# Designing an antibody against an anti-sigma factor antagonist

The target is an anti-sigma factor antagonist from Phycisphaerae, or possibly one domain of it. The site spans helices and an adjoining loop, mixing hydrophobic and charged side chains.

Target sequence: MNDRTPLKVTTSDHDGARVLHPQGEIGYQEAPEFRTFVRAAFDAKPRAVVVDLGGVAYMGTPGVATLVEGLQISKRVGIPLVVAAMNDRVRAIFEIARLHTVFKIAASVDEAVKP

Starting antibody Fv: VH: QVQLVESGGGLVKPGGSLRLSCAASGFTLRDNLVSWVRQAPGKGLEWVGRILSKKLGGTTDYAAPVKGRFTFSRDDSKNTLYLQMSSLKTEDTALYYCTTVDEGSYGPGPLKEYWGQGTLVTVSS VL: DIQMTQSPSSLSASVGDRVTITCRASQSIDIFLNWYQQKPGKAPKFLIYAASILAGGVPSRFRGSGSGTDFTLTISSLQPEDFATYYCQQLNPLSSTFGQGTKVEIK

Computed backbone of the complex, before any changes:
Amino acid sequence: MNDRTPLKVTTSDHDGARVLHPQGEIGYQEAPEFRTFVRAAFDAKPRAVVVDLGGVAYMGTPGVATLVEGLQISKRVGIPLVVAAMNDRVRAIFEIARLHTVFKIAASVDEAVKP
Amino acid sequence: QVQLVESGGGLVKPGGSLRLSCAASGFTLRDNLVSWVRQAPGKGLEWVGRILSKKLGGTTDYAAPVKGRFTFSRDDSKNTLYLQMSSLKTEDTALYYCTTVDEGSYGPGPLKEYWGQGTLVTVSS
Amino acid sequence: DIQMTQSPSSLSASVGDRVTITCRASQSIDIFLNWYQQKPGKAPKFLIYAASILAGGVPSRFRGSGSGTDFTLTISSLQPEDFATYYCQQLNPLSSTFGQGTKVEIK
Repeated sequence: MNDRTPLKVTTSDHDGARVLHPQGEIGYQEAPEFRTFVRAAFDAKPRAVVVDLGGVAYMGTPGVATLVEGLQISKRVGIPLVVAAMNDRVRAIFEIARLHTVFKIAASVDEAVKP
Repeated sequence: QVQLVESGGGLVKPGGSLRLSCAASGFTLRDNLVSWVRQAPGKGLEWVGRILSKKLGGTTDYAAPVKGRFTFSRDDSKNTLYLQMSSLKTEDTALYYCTTVDEGSYGPGPLKEYWGQGTLVTVSS
Repeated sequence: DIQMTQSPSSLSASVGDRVTITCRASQSIDIFLNWYQQKPGKAPKFLIYAASILAGGVPSRFRGSGSGTDFTLTISSLQPEDFATYYCQQLNPLSSTFGQGTKVEIK
């Protein structure tokens, strides 16, 4: 049977920036839950929303689509969205889809949270 | 100025081989995803395959009709990507383009995609 | 492979017309769709990526929309330079496919 690691999302705050720390995989079954965390992060009206992908070993197209939805919210409410710490597997999906020019991308969370 | 130039096309008999080149100037090919697209005379566009940047492992993917017959390779010292074609069929007759995006396109900003002029491969008895 | 079906195969239009071209995927591709313009004897020109984001230098009269399986390219006021063939392309991590093309001709 398909026993995937459950998605776990924790949050932290750094100088007014809200940081999401998803852990595990973000595929078809995980995307709805991840979407709710992204929306809640913007609802808190932080200085910025940062998505830490350092704990994400795999992200399918539904997962990437939730980040695009987050970017649409970001533009609508005027709160920056930064994607941080992608591994090479996730980065390749962004490049294939031409999304590497759509998001503000940081190599680390420390870089992403700077004003 | 970014430029891609394809070369190596020509007339070849079925079962034959050709090696196409995609030479770049104005940017570094190894740092970028490169795709090949072909277009048979009077027909639409057909994706042939892609090779990821060296940083991302240089992984290749090929369209089903060419898988096992076409192979990408890269010569970083010449800033050139090669498409080795073997076991050519009449259905492979097409103008072959290489295409890429500029390596400096990371982060928010307008995206440009660069195409060469194409090189014609004719597979005929 | 994911099949991409464009509609119509061709259309005739006048300068100033609103033109709509559709592209349907055989299965969901989320937002991973490009649009290209191609004139005879020329390489394709990249217009739109991620279903709706304009490529650099593309006039704002071009608009892409859709997600899942149904996608639309709209030209809000057709210009003389817009008479061309248009292709959609799906992009997934393993492979890609183009639609068969839509030729936009002068009426």

H: and L: mark the antibody's heavy and light chains, each numbered sequentially, and unprefixed residues belong to the target. All structures and outcomes here are computed, not measured, so real binding may differ. Each trial mutates the baseline, the best design so far.

## Trial 1

Might H:S105→Y/H:P108→V/H:G109→L be expected to bind more poorly?

Result: Yes, far poorer binding is expected.

In the baseline's CDR-H3 loop, H:S105 grazes H100 and T101, H:P108 rests against F103 and K104, and H:G109 hydrogen-bonds to T101, backbone to backbone. The variant cannot be placed reliably. Proline and glycine often shape turns, so replacing them may distort the loop, though no single mutation can be blamed.

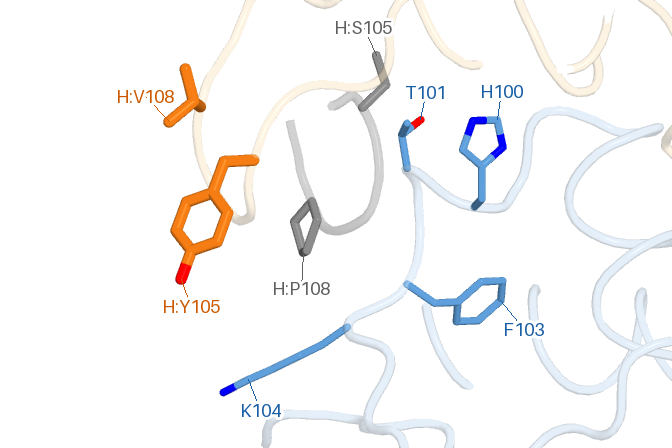
H:P108→V/H:S105→Y overlaid on the earlier pose near H100, T101, F103 and K104, with old side chains gray, new ones orange and target residues blue. Only one of the repeated predictions is pictured each time, with dashes for its possible hydrogen bonds; the text follows the consensus of the predictions, so the two can differ.

## Trial 2

Does H:Y106→G cost us anything in binding?

Result: No cost is predicted, and the baseline stays.

The tyrosine contacts R91, E95, H100 and I105 and hydrogen-bonds to E95, while glycine holds no lasting contact. The H:G107 backbone bond to H100 also goes, though H:E103 now meets H100. Despite its reach, the tyrosine seems dispensable.

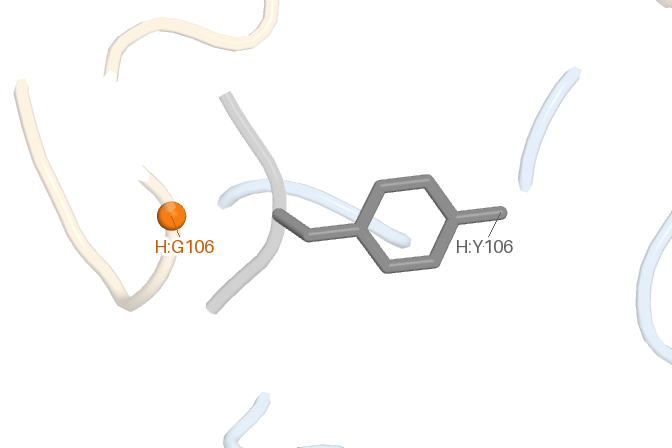
H:Y106→G, with the old binder overlaid on the new pose and no target residue near enough to draw.

## Trial 3

Where does H:G107→S stand relative to the baseline?

Result: About level in predicted binding, so it is not kept.

Glycine's backbone bond to H100 gives way to a glancing contact with T101. H:Y106 leaves E95 and H100 but gains a backbone bond to I105, and H:P108 reaches V102. These exchanges may cancel out.

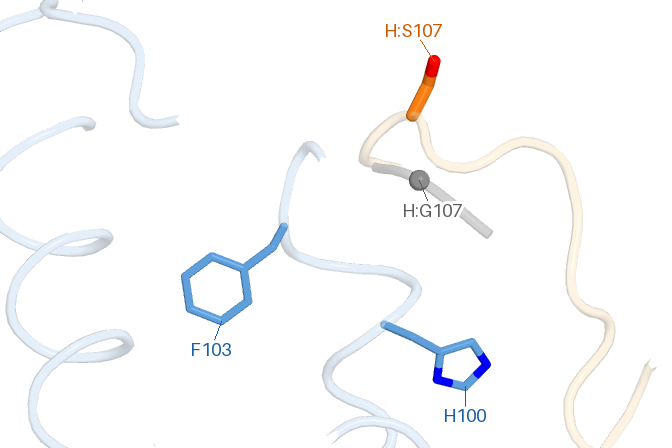
H:G107→S beside H100 and F103.

## Trial 4

Rank L:L91→P against the baseline: which binds more strongly?

Result: The baseline, by a wide predicted margin.

This CDR-L3 leucine only brushes I96, yet the proline variant has no dependable placement. So faint a contact hardly explains the loss. Proline restricts the backbone and removes an amide hydrogen, which may disturb the loop.

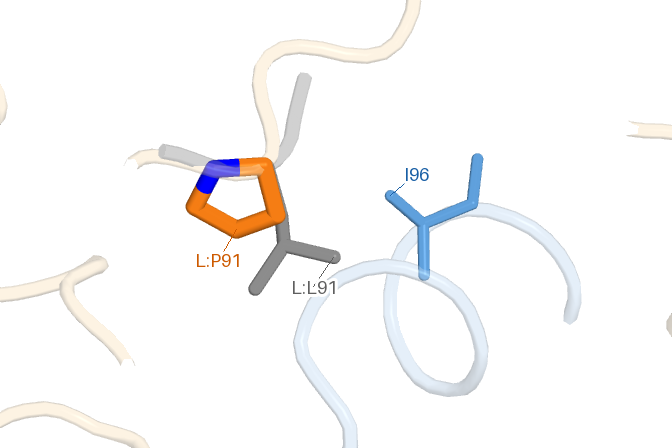
L:L91→P beside I96.

## Trial 5

Is H:S53→L/H:L111→P/L:D30→S predicted to improve on the baseline?

Result: No, it is a step backward.

H:L53 gains contact with E95, but H:P111 keeps only T101, leaving R98 to L:Y36 and L:F46. L:S30 loses the aspartate's hydrogen bond to T61, and H:Y106 loses its own to E95. The lost bonds may outweigh the new contacts.

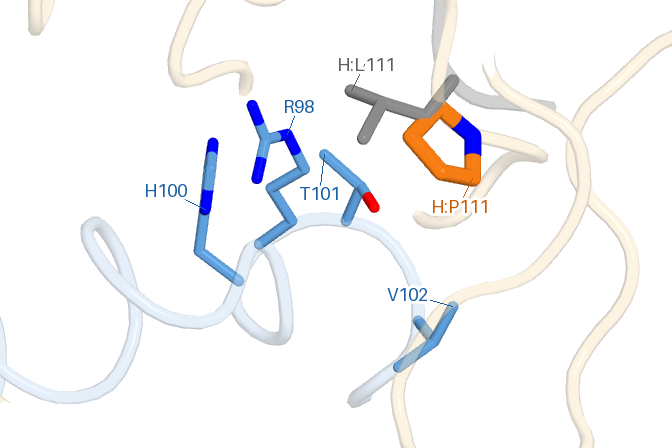
H:L111→P near R98, H100, T101 and V102.

## Trial 6

Is binding lower or higher after H:L111→A?

Result: Higher, as modelled. This becomes the baseline.

Leucine lies against R98 and T101, whereas alanine makes a backbone hydrogen bond to T101. H:G109 adds another, L:F46 meets R98 and L:D30 meets P62, although H:Y106 releases E95 and H100. A smaller side chain may let CDR-H3 settle against the target loop, and alanine, unlike proline, retains its amide hydrogen.

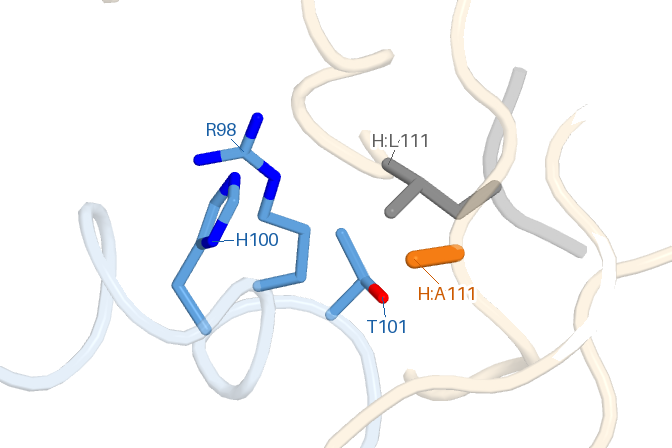
H:L111→A near R98, H100 and T101.

## Trial 7

Might H:L52→V/L:S52→W/L:N92→F be expected to weaken binding?

Result: Yes, much weaker binding is expected.

H:V52 preserves contact with I96, L:W52 leans on Q72, which serine only skims, and L:F92 newly reaches T61. However, H:P108 leaves F103 and K104, and H:A111 loses its T101 bond. Accommodating the bulky rings may pull CDR-H3 out of place.

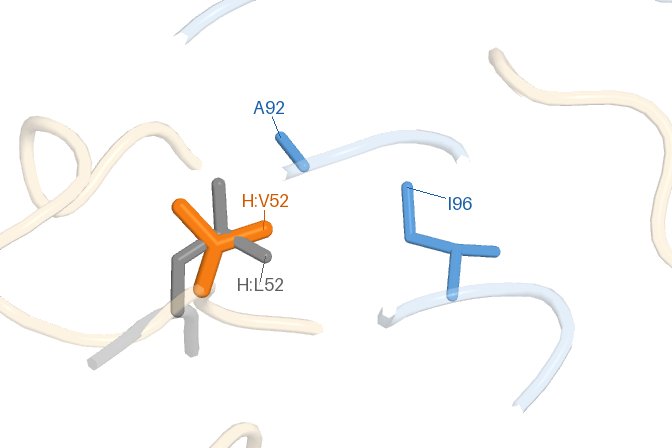
H:L52→V beside A92 and I96.

## Trial 8

Does L:F32→M cost us any binding?

Result: No, a gain is predicted, and the mutation is kept.

In CDR-L1, phenylalanine touches T61, V64, I93 and A97, while methionine retains only T61 and A97. Meanwhile L:A50 gains L99 and L:I53 gains V102, as L:L91 leaves I96. The flexible side chain may help CDR-L2 approach these hydrophobic residues.

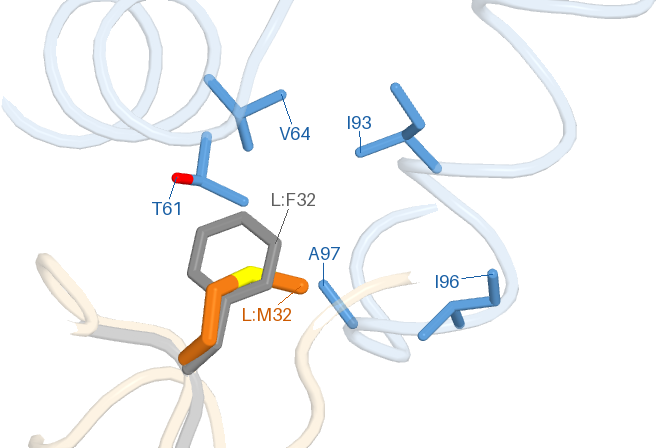
L:F32→M among T61, V64, I93, I96 and A97.

## Trial 9

Where does H:L56→E/H:P108→W/L:I31→K stand against the baseline?

Result: Far behind in predicted binding.

In the baseline, H:L56 lies along D88, R91, A92 and E95, H:P108 meets F103 and K104, and L:I31 covers A65 and V68. No reliable complex emerges for the variant. Glutamate near acidic residues, lysine on a nonpolar patch and tryptophan's bulk are all plausible causes.

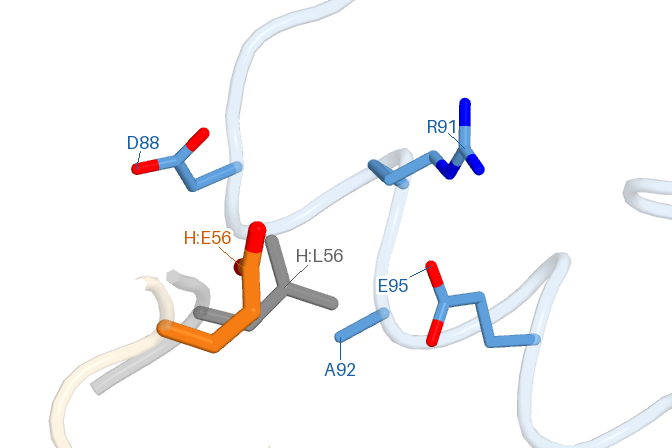
H:L56→E overlaid on the earlier pose near D88, R91, A92 and E95.

## Trial 10

Which binds more strongly, H:K55→E/H:E103→D/L:P93→E or the baseline?

Result: The baseline is predicted to be stronger.

H:E55 removes a positive charge near R91 but grazes acidic D88, perhaps swapping one repulsion for another. H:D103 loses glutamate's faint contacts. L:E93 keeps I93 and trades T61 for a hydrogen bond to Y58. Lost packing of H:V101 against H100 and L:A50 against L99 may also contribute.

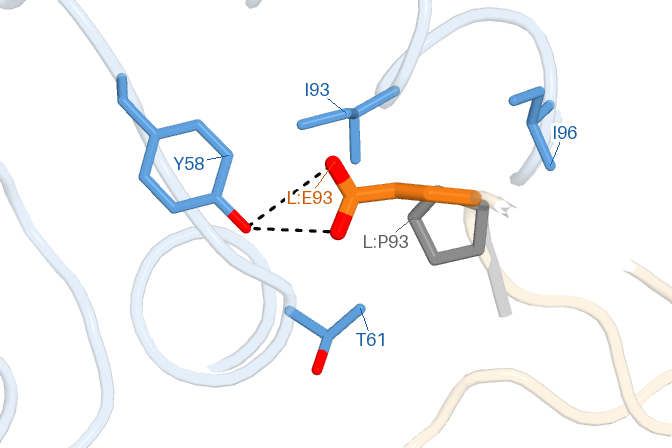
L:P93→E near Y58, T61, I93 and I96.

## Trial 11

Is H:R50→N/L:I31→R/L:N34→D predicted to be an improvement?

Result: No, it is a large step backward.

Beforehand, H:R50 rests on I96, L:I31 covers A65 and V68, and L:N34 brushes R98. The variant's position is too uncertain to assign contacts. As in trial 9, a positive charge replaces L:I31 and may suit that patch poorly, but neither trial isolates it.

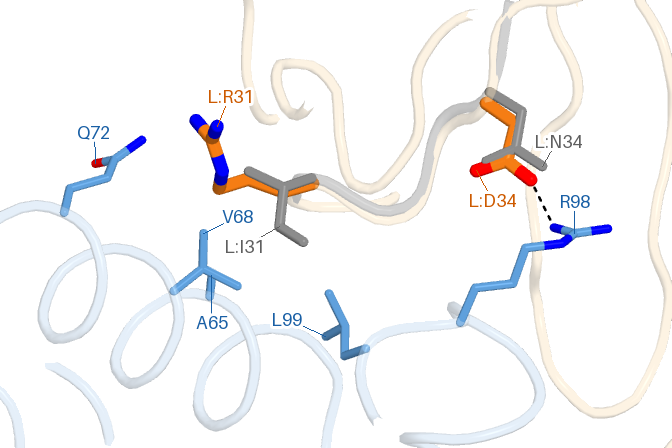
L:I31→R/L:N34→D near A65, V68, Q72, R98 and L99.

## Trial 12

Is binding lower or higher after H:R30→S/L:I31→V/L:I53→M?

Result: Higher, by prediction. All three mutations carry forward.

Neither H:R30 nor H:S30 steadily touches the target, and L:V31 keeps A65 but gives up V68. Where L:I53 reaches only V102, L:M53 spans V68, L71, L99 and V102. Long, unbranched methionine plausibly fits this hydrophobic patch better, though the gain belongs to the whole set.

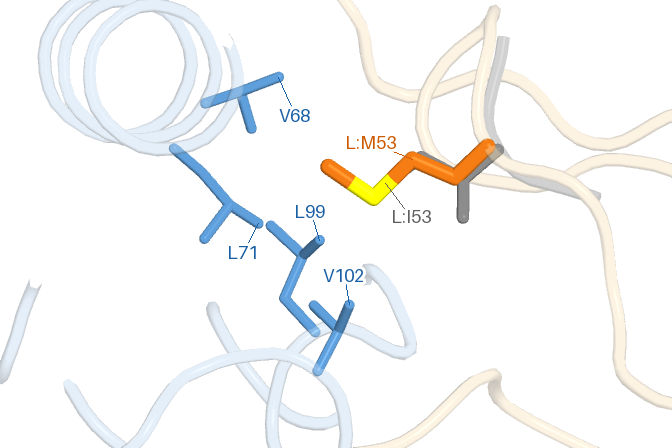
L:I53→M among V68, L71, L99 and V102.

## Trial 13

Might H:S53→K/H:L56→P/H:G107→S be expected to bind more poorly?

Result: No, similar binding is expected, and the baseline stays.

H:K53 turns a faint contact with E95 into a salt bridge, but sits near positively charged R91. H:P56 retains only D88 from leucine's contacts, and H:S107 drops a light touch on T101. Gains and losses seem to balance.

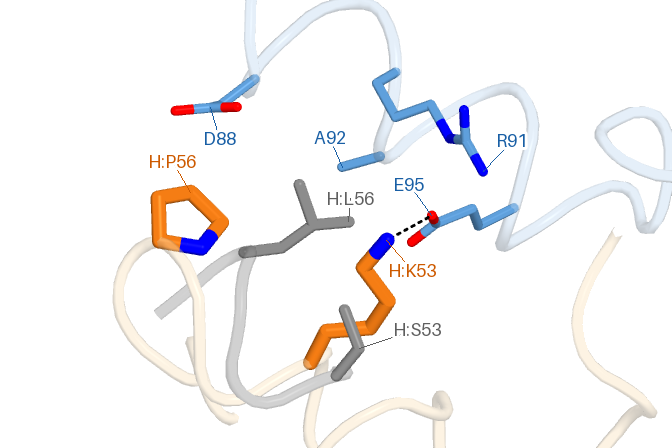
H:L56→P/H:S53→K near D88, R91, A92 and E95.

## Trial 14

Does H:L56→Y/H:D102→G/H:E103→N cost us anything?

Result: Yes, a large loss of binding is predicted.

H:Y56 keeps R91 and E95 but not D88 or A92. The CDR-H3 mutations remove marginal contacts around T101, and L:A50 leaves L99. These modest changes do not fully explain the drop, which may reflect an altered CDR-H3 shape.

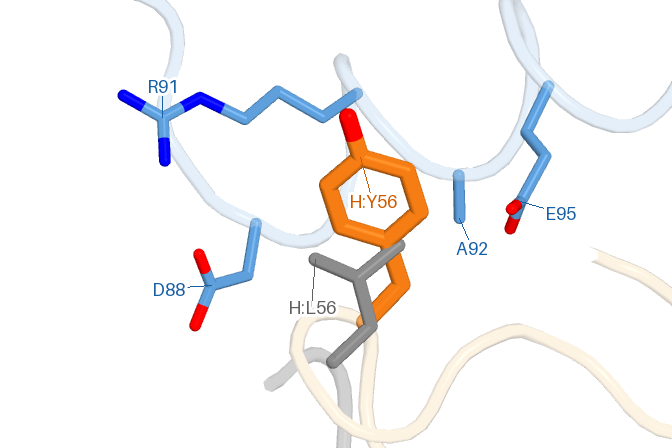
H:L56→Y near D88, R91, A92 and E95.

## Trial 15

Where does L:A50→M stand relative to the baseline?

Result: Behind it in predicted binding.

Both side chains contact L99, so methionine adds no partner, and H:G109 loses a backbone hydrogen bond to T101. Extra bulk here may nudge the target loop away from CDR-H3.

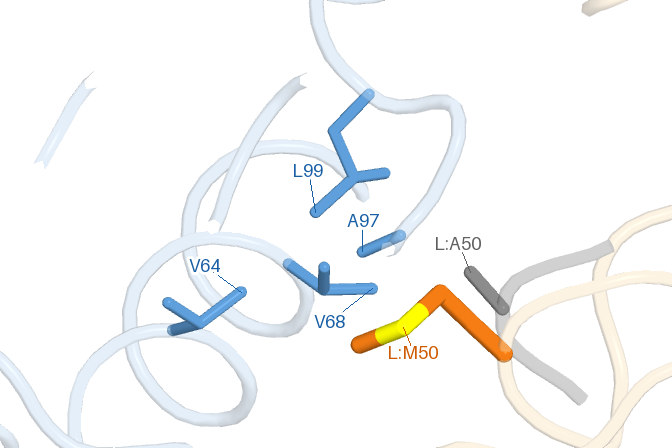
L:A50→M near V64, V68, A97 and L99.

## The final design

The best design comes from trial 12 and carries H:R30→S/H:L111→A/L:I31→V/L:F32→M/L:I53→M. It is predicted to bind far better than the start, with a confidently modelled interface.

Final sequence: VH: QVQLVESGGGLVKPGGSLRLSCAASGFTLSDNLVSWVRQAPGKGLEWVGRILSKKLGGTTDYAAPVKGRFTFSRDDSKNTLYLQMSSLKTEDTALYYCTTVDEGSYGPGPAKEYWGQGTLVTVSS VL: DIQMTQSPSSLSASVGDRVTITCRASQSIDVMLNWYQQKPGKAPKFLIYAASMLAGGVPSRFRGSGSGTDFTLTISSLQPEDFATYYCQQLNPLSSTFGQGTKVEIK

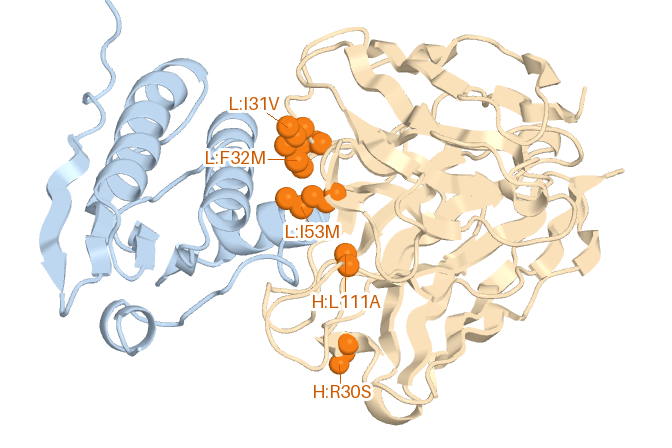
The final complex, with the target pale blue, the binder pale orange and mutated side chains as orange spheres.

## What this target wants

The predictions favor a close fit to the target loop: glycine at H:109 for backbone bonds to T101, small alanine at H:111, and acidic H:E113 paired with R98. On the hydrophobic surface, they favor flexible methionine at L:32 and, less certainly, L:53, with compact alanine at L:50. H:L33, H:R50 and H:L52 cover I96, while H:L56 lies along the same helix.

They disfavor proline at L:91 and methionine's bulk at L:50. Combined mutations also suggest avoiding positive charge at L:31 and replacement of H:P108 or H:G109. New contacts appear most useful when they leave CDR-H3's hold on the target loop intact.